# A minibinder against the UPF0122 protein HEPPS_02230

The target sequence, from UPF0122 protein HEPPS_02230 of Candidatus Hepatoplasma crinochetorum: MNIKKINKLSKLTKYFDLYKLLLTEKQQQLFELYYFKDYSLTEIASFHNVSRTSVYDILKTAERNLVDLENKLKLNEINEELIKLIDKIEDKKLRDDFFNLLKKY

The starting binder, 72 residues long: SEKKIIIIIILLLLLNMIIKSIYKYYRSEIRKKESERGEGREIYFEEQQEEPIENYKSIKKTIMKAVEKILQ

Folding the sequences together gives this model.
């Protein structure tokens, strides 16, 4: 098992869930096909009537954009820290209120 | 103490709200560029305006300093 590759995949999919609306429509679609639907580059290229190289370039741009967005905005890092801290709150009603606020944003 | 945890949560939630404002701005800008260009050129996040990020960095630095002080 390649732990380094699994960690990269897990990171990219977490970032995609947070930032997908900041990708172009094509970047979103190709990322979903490749990473969530497991289509090959060749199959995706055929669906969109473009070269395999074009699909690869769009996917790499999407990946780069996701990493850059988290590096600058840190939304994933902050959400993970918030969840950890909220879990430590003893008062259930307050804990639930904070989780609801976090989900809303 | 639980008081410190709550204060840190409030500070991080405030930071999260600022990030969502920047998110909305970037979403609008990217959709605008996508519409103006049609297809052909890839849109890189790095090409977005830096001004909201610079304001965010300053606010983030101040908030994180406060968090560190509370935690020590």
């Amino acid at each position: 098992m390649n732990i380094k590759k699994i960690n990269k995949l897990s990171k990219l999919t977490k970032y995609f869930d947070l930032y997908k609306l900041l990708l172009t429509e094509k970047q979103q679609q190709l990322f979903e096909l490749y990473y969530f639907k497991d289509y090959s580059l060749t199959e995706i290229a055929s669906f969109h009537n473009v070269s395999r190289t074009s699909v690869y370039d769009i996917l790499k741009t999407a990946e780069r954009n996701l990493v850059d967005l988290e590096n600058k905005l840190k939304l994933n890092e902050i959400n993970e820290e918030l969840i950890k801290l909220i879990d430590k709150i003893e008062d259930k009603k307050l804990r639930d209120d904070f989780f609801n606020l976090l989900k809303k944003y | 103490s639980e008081k410190k945890i709550i204060i840190i949560i409030i500070l991080l939630l405030l930071l999260n709200m600022i990030i969502k404002s920047i998110y909305k701005y970037y979403r609008s800008e990217i959709r605008k560029k996508e519409s103006e260009r049609g297809e052909g050129r890839e849109i890189y996040f790095e090409e977005q305006q830096e001004e909201p990020i610079e304001n965010y960095k300053s606010i983030k630095k101040t908030i994180m300093k406060a968090v560190e002080k509370i935690l020590q």

The site is largely helical. The binder's long helix 1 runs from the target's Leu82, Leu85 and Phe98, past Ile78 and Leu75, to the segment from Leu18 to Glu25. A binder loop crosses the target's Thr61, Arg64 and Asn65, and helix 2 meets the target's Lys72 and Leu73.

All structures and binding effects described here come from calculation, and none has been measured. Each step makes one change to the baseline, the best design up to that point.

## Nonpolar contacts of helix 1 and the loop

The first step, I19F, is computed to be strongly unfavorable. The binder's Ile19 rests on the target's Leu73 and Leu75. Phenylalanine keeps these partners and reaches target Tyr19, but the binder's Tyr23 loses both its contact with that tyrosine and its hydrogen bond to the backbone of target Leu18. The ring probably crowds a space that suits a smaller aliphatic group.

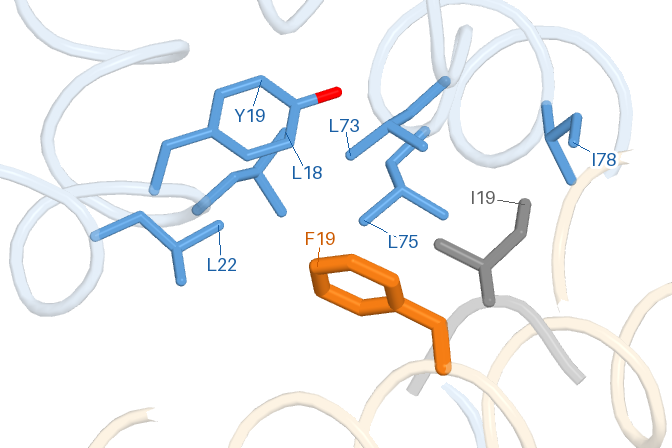
I19F near target Tyr19, Leu73 and Leu75, with the old side chain in gray, the new one in orange and target residues in blue. Only one of the repeated predictions is pictured each time, with dashes for its possible hydrogen bonds; the text follows the consensus of the predictions, so the two can differ.

F45N, in the loop, scores far below the baseline. The binder's Phe45 lies against the target's Asn65, Asp68, Leu69 and Lys72, and its backbone hydrogen-bonds to Asn65. Asparagine holds no lasting contact, and a new salt bridge from binder Glu46 to target Lys72 does not compensate. A small polar amide seems unable to seat the loop as the ring does.

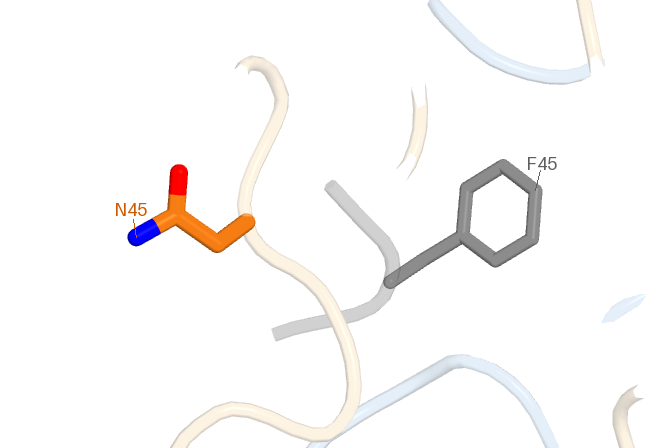
F45N, with the old binder superposed on the new pose and no target residue near enough to draw.

The calculation heavily disfavors L15F. The binder's Leu15 leans on target Ile78, whereas the phenylalanine variant cannot be placed reliably on the target. A rigid ring may fit this spot poorly, though the uncertain structure leaves the cause open.

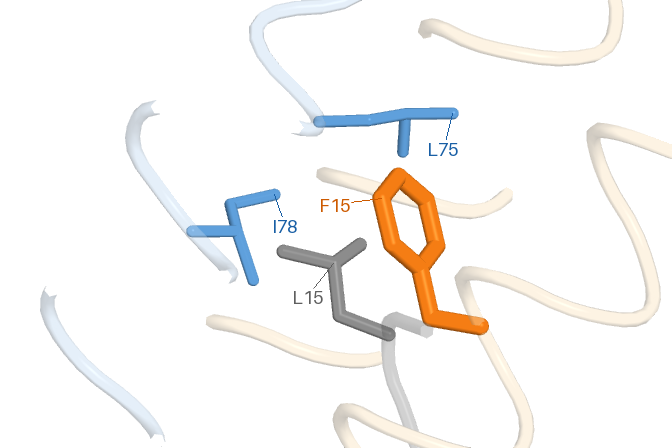
L15F beside target Leu75 and Ile78.

## Around the target's Leu21 to Gln27

R31E is predicted to be severely damaging. The binder's Arg31 hydrogen-bonds to the backbone of target Leu21 and Leu23, and with glutamate there is no dependable model of the complex. Backbone carbonyl oxygens need a donor, which a guanidinium group supplies and a carboxylate does not.

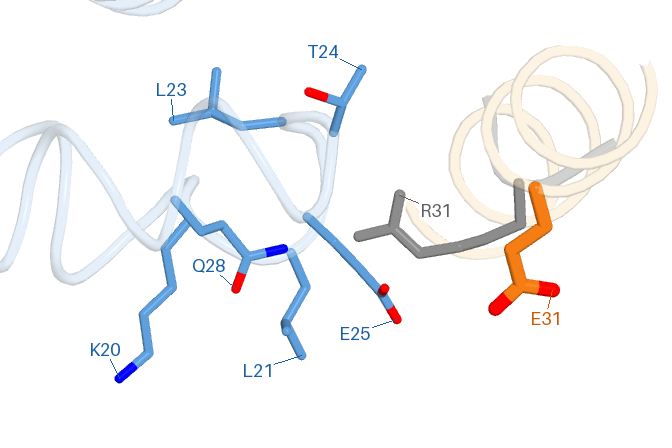
R31E with target Leu21, Leu23, Thr24 and Glu25.

At the same position, R31W is inferior by the score, though less drastically. Tryptophan gives up the backbone hydrogen bonds and settles on no target residue. Both replacements suggest that arginine's reach and donor groups matter here, and that bulk is no substitute.

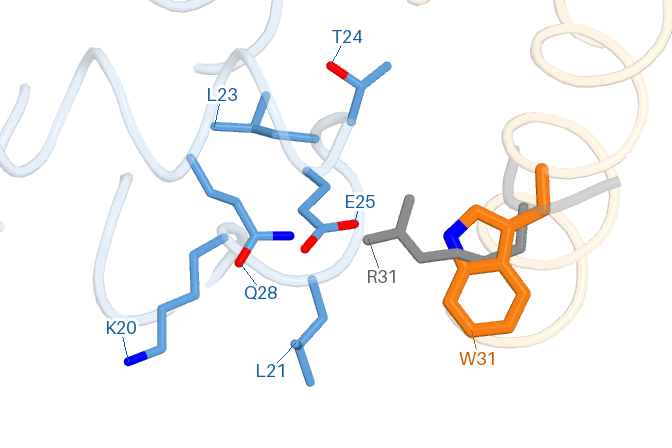
R31W with target Lys20, Leu21, Leu23 and Glu25.

The loop change E42K is computed to be unfavorable. The binder's Glu42 hydrogen-bonds to target Gln27 and touches Ile58, while lysine finds no consistent partner. Binder Glu34 also loses its hydrogen bond to the backbone of target Glu25. The reversed charge may be unwelcome near a target helix that bears Lys60 and Arg64.

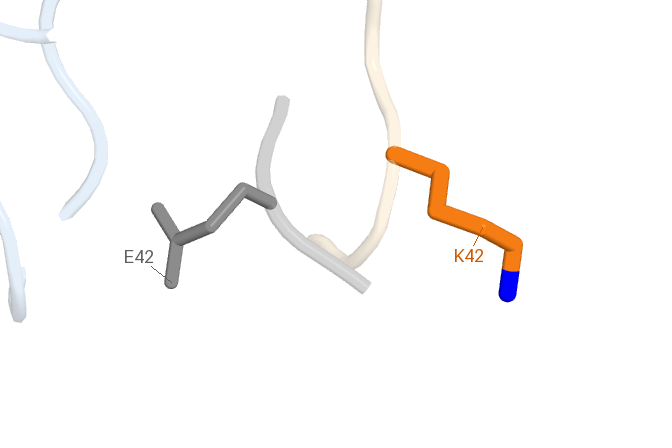
E42K, with the earlier binder overlaid on the new pose and no target residue within drawing range.

## The two ends of helix 1

I10R is predicted to be advantageous and becomes the baseline. The binder's Ile10 lies against target Phe98, and arginine does the same, while binder Phe45 loses touch with target Asp68. These contacts do not explain the gain. One possibility is that arginine's carbon chain covers the ring while its charged tip suits the surrounding water better than isoleucine does.

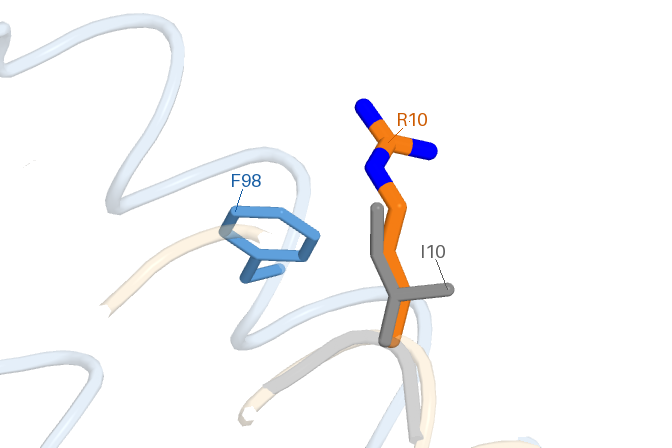
I10R next to target Phe98.

On this new baseline, E34H is strongly disfavored by the calculation. The binder's Glu34 sits against target Thr24 and hydrogen-bonds to the backbone of Glu25, despite the nearby like charge. Histidine only grazes Thr24, and the hydrogen bonds from binder Tyr23 and Arg31 to the target backbone disappear too. The carboxylate may cap the start of the target helix at Glu25 and so steady the neighboring contacts.

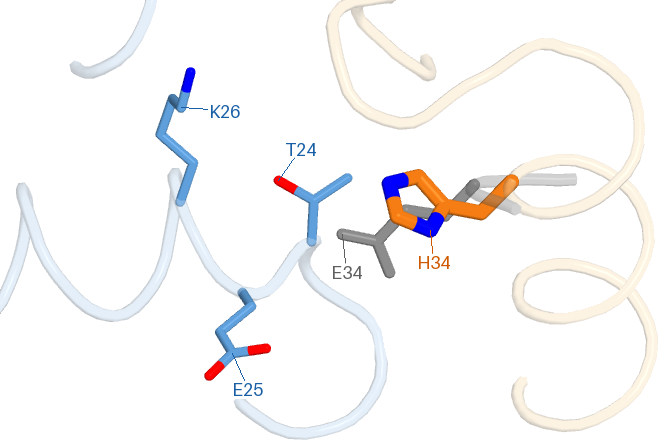
E34H with target Thr24, Glu25 and Lys26.

E2D scores below the baseline. Like the binder's Glu2, aspartate hydrogen-bonds to the backbone of target Glu90 and lies near its negative charge. It also touches target Ile89, and binder Lys20 picks up target Leu75. Nothing in these contacts accounts for the decline.

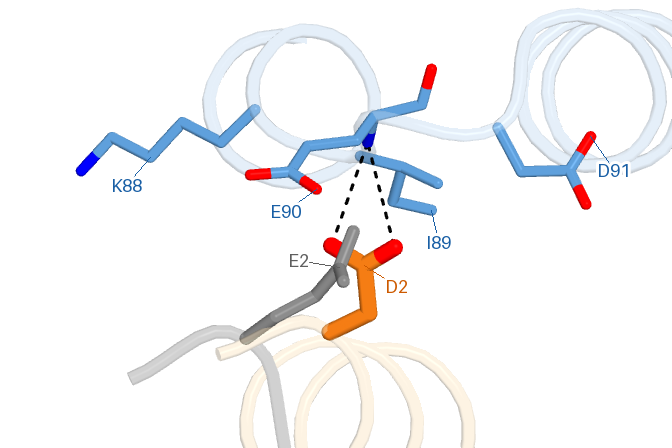
E2D alongside target Ile89, Glu90 and Asp91.

The exchange of isomers I30L is predicted to be highly damaging. The binder's Ile30 rests on target Leu22, and leucine extends this contact to Leu23 and Thr24. Elsewhere, binder Ile9 parts from target Leu82, and binder Glu42 from target Thr61. Moving the branch point may shift the whole binder slightly, so that wider local contact costs fit at a distance.

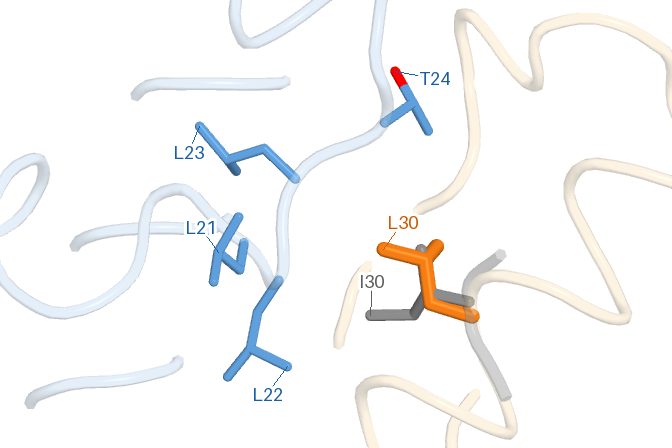
I30L against target Leu22, Leu23 and Thr24.

R27N is far inferior by the score. The binder's Arg27 lies along target Leu21, and the asparagine variant yields no trustworthy arrangement of the two proteins. Asparagine is short and a poor helix former, and either property could be responsible.

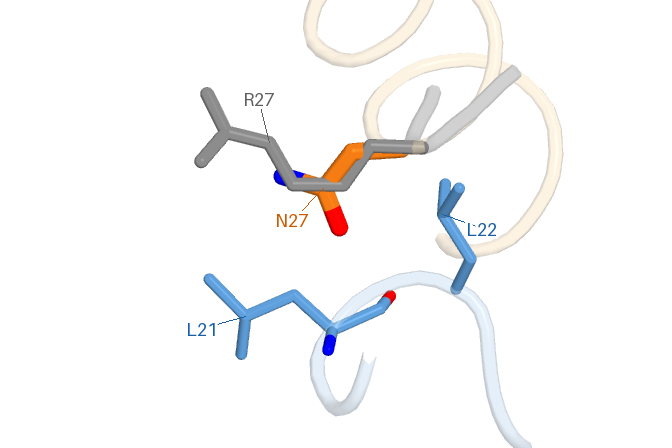
R27N near target Leu21 and Leu22.

## Around the target's Lys72 and Leu21

K60R, in helix 2, is computed to be favorable and is carried forward alongside I10R. The binder's Lys60 only brushes target Lys74, whereas arginine hydrogen-bonds to the backbone of target Lys72. The charge is unchanged, so the gain plausibly comes from the longer reach and broader donor group, which can engage a carbonyl near the end of a target helix.

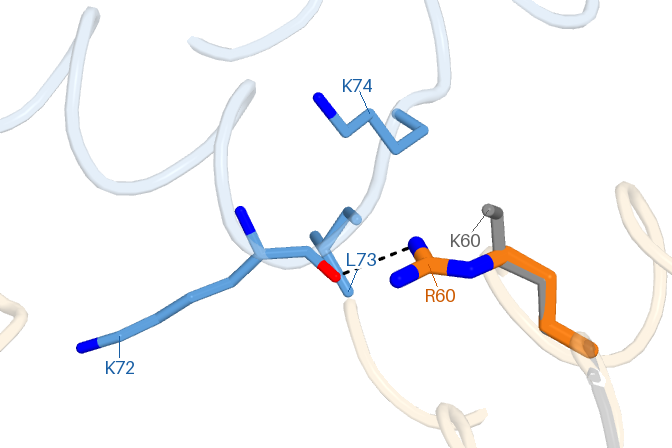
K60R with target Lys72, Leu73 and Lys74.

The calculation disfavors F45Y. Tyrosine touches the target's Asn65 and Leu69, but lacks the backbone hydrogen bond to Asn65 and the contact with Lys72 that binder Phe45 makes. The binder's Tyr23 and Glu34 lose contacts as well. With the asparagine result, this suggests that the position prefers a fully nonpolar ring, with little allowance for a hydroxyl.

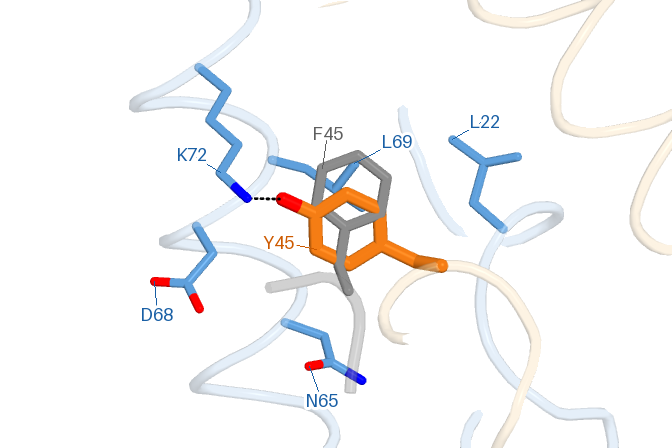
F45Y among target Asn65, Leu69 and Lys72.

R27Q is predicted to be tolerated, scoring about level with the baseline, which keeps Arg27. Glutamine only skims the target's Leu21 and Leu22, so neither a positive charge nor close contact with Leu21 appears essential. Glutamine is longer than asparagine and more at home in a helix, which may explain why the two amides fare so differently.

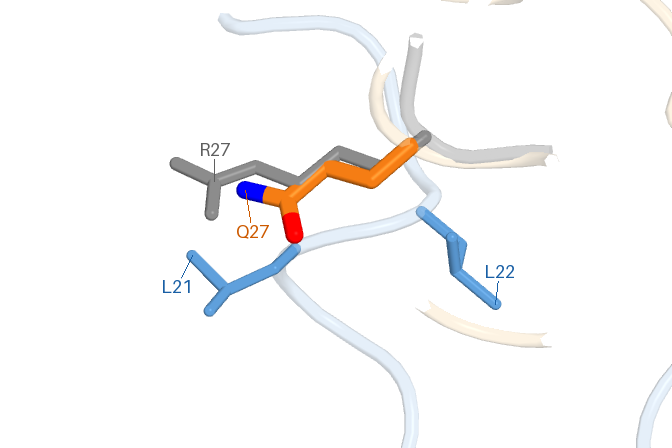
R27Q near target Leu21 and Leu22.

K57L scores below the baseline. Both the binder's Lys57 and the leucine make only glancing contact with target Lys72. The difference appears one helical turn away, where binder Arg60 trades its hydrogen bond to the Lys72 backbone for simple contact with target Lys74. The cost may therefore be indirect, arising from the loss of that bond.

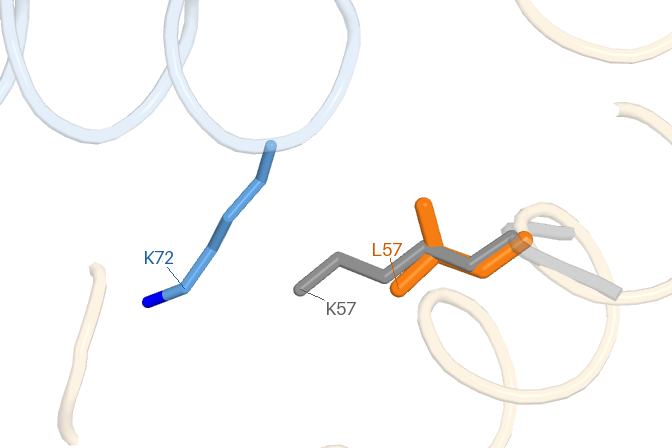
K57L beside target Lys72.

## The middle of helix 1 and the loop

Y23W is computed to be unfavorable. Tryptophan reproduces the contacts of the binder's Tyr23, hydrogen-bonding to the backbone of target Leu18 and lying against Tyr19, Leu21 and Leu22. However, binder Arg27 slides from target Leu21 to Leu22, and binder Glu46 loses its backbone hydrogen bond to target Asp68. The larger ring may displace its neighbors.

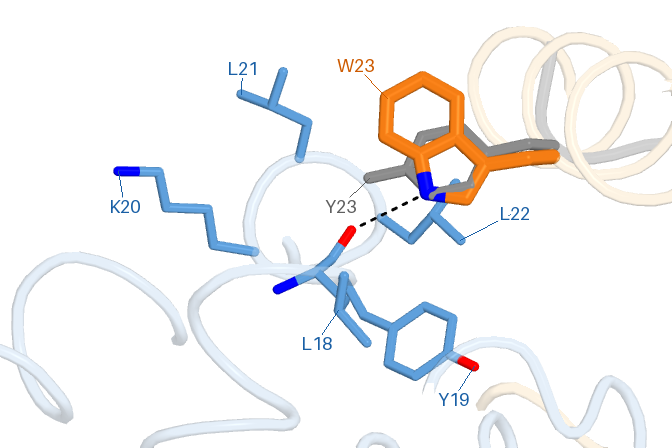
Y23W with target Leu18, Tyr19, Leu21 and Leu22.

E42D leaves the score essentially unchanged, and Glu42 is retained. Aspartate keeps none of the glutamate's contacts with the target's Gln27, Ile58 and Thr61. Since lysine also loses its contacts but scores lower, charge seems to matter more here than any particular contact.

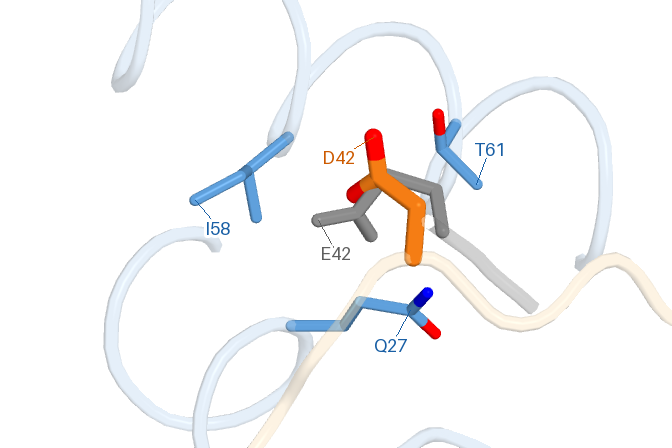
E42D with target Gln27, Ile58 and Thr61.

Y23V is predicted to be neutral, so the baseline keeps Tyr23. Valine touches only target Leu22 and gives up the hydrogen bond to the Leu18 backbone, while binder Tyr26 gains contact with Leu22, perhaps in compensation. Taken with the tryptophan result, this implies that the position accepts a smaller side chain more readily than a larger one.

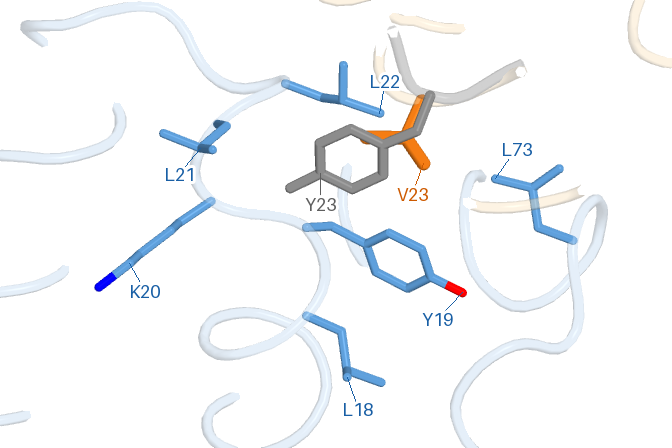
Y23V with target Leu18, Tyr19, Leu21 and Leu22.

## The interface as a whole

The best design combines I10R and K60R. It scores far above the starting binder, and its interface is predicted with confidence.

Its sequence: SEKKIIIIIRLLLLLNMIIKSIYKYYRSEIRKKESERGEGREIYFEEQQEEPIENYKSIRKTIMKAVEKILQ

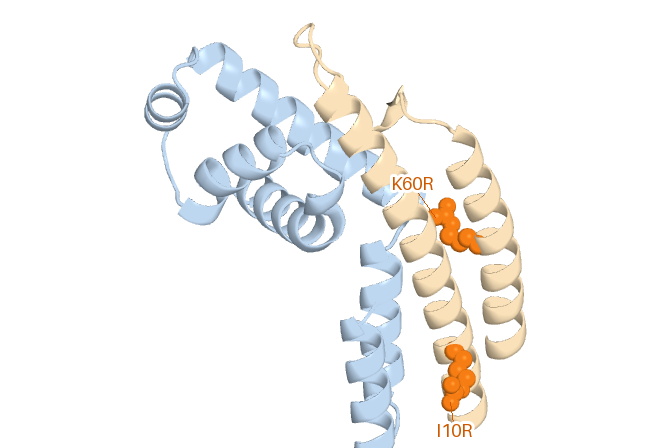
The final complex, with the target in pale blue, the binder in pale orange and the side chains that differ from the start as orange spheres.

The predictions favor a nonpolar face on helix 1. In the model, binder Ile5, Ile6, Ile9, Leu12 and Leu13 cover the target surface around Leu82, Leu85 and Phe98, although none of them is varied here. Binder Leu15, Ile19 and Ile30 are preferred over the alternatives tried, and the loop does best with Phe45 against target Leu69 and Lys72.

Around these contacts, the calculations favor side chains that hydrogen-bond to the target's backbone: binder Arg31 to Leu21 and Leu23, binder Glu34 to Glu25, and binder Arg60 to Lys72. They also prefer arginine at binder position 10, glutamate at 2 and lysine at 57. There is latitude at position 42 for either acid, at 27 for arginine or glutamine, and at 23 for tyrosine or valine.

The changes to avoid, by these predictions, are added aromatic bulk at binder positions 15, 19 and 23, leucine at 30, polar groups at 45, asparagine at 27, lysine at 42, and replacements that break the hydrogen bonds from 31 and 34.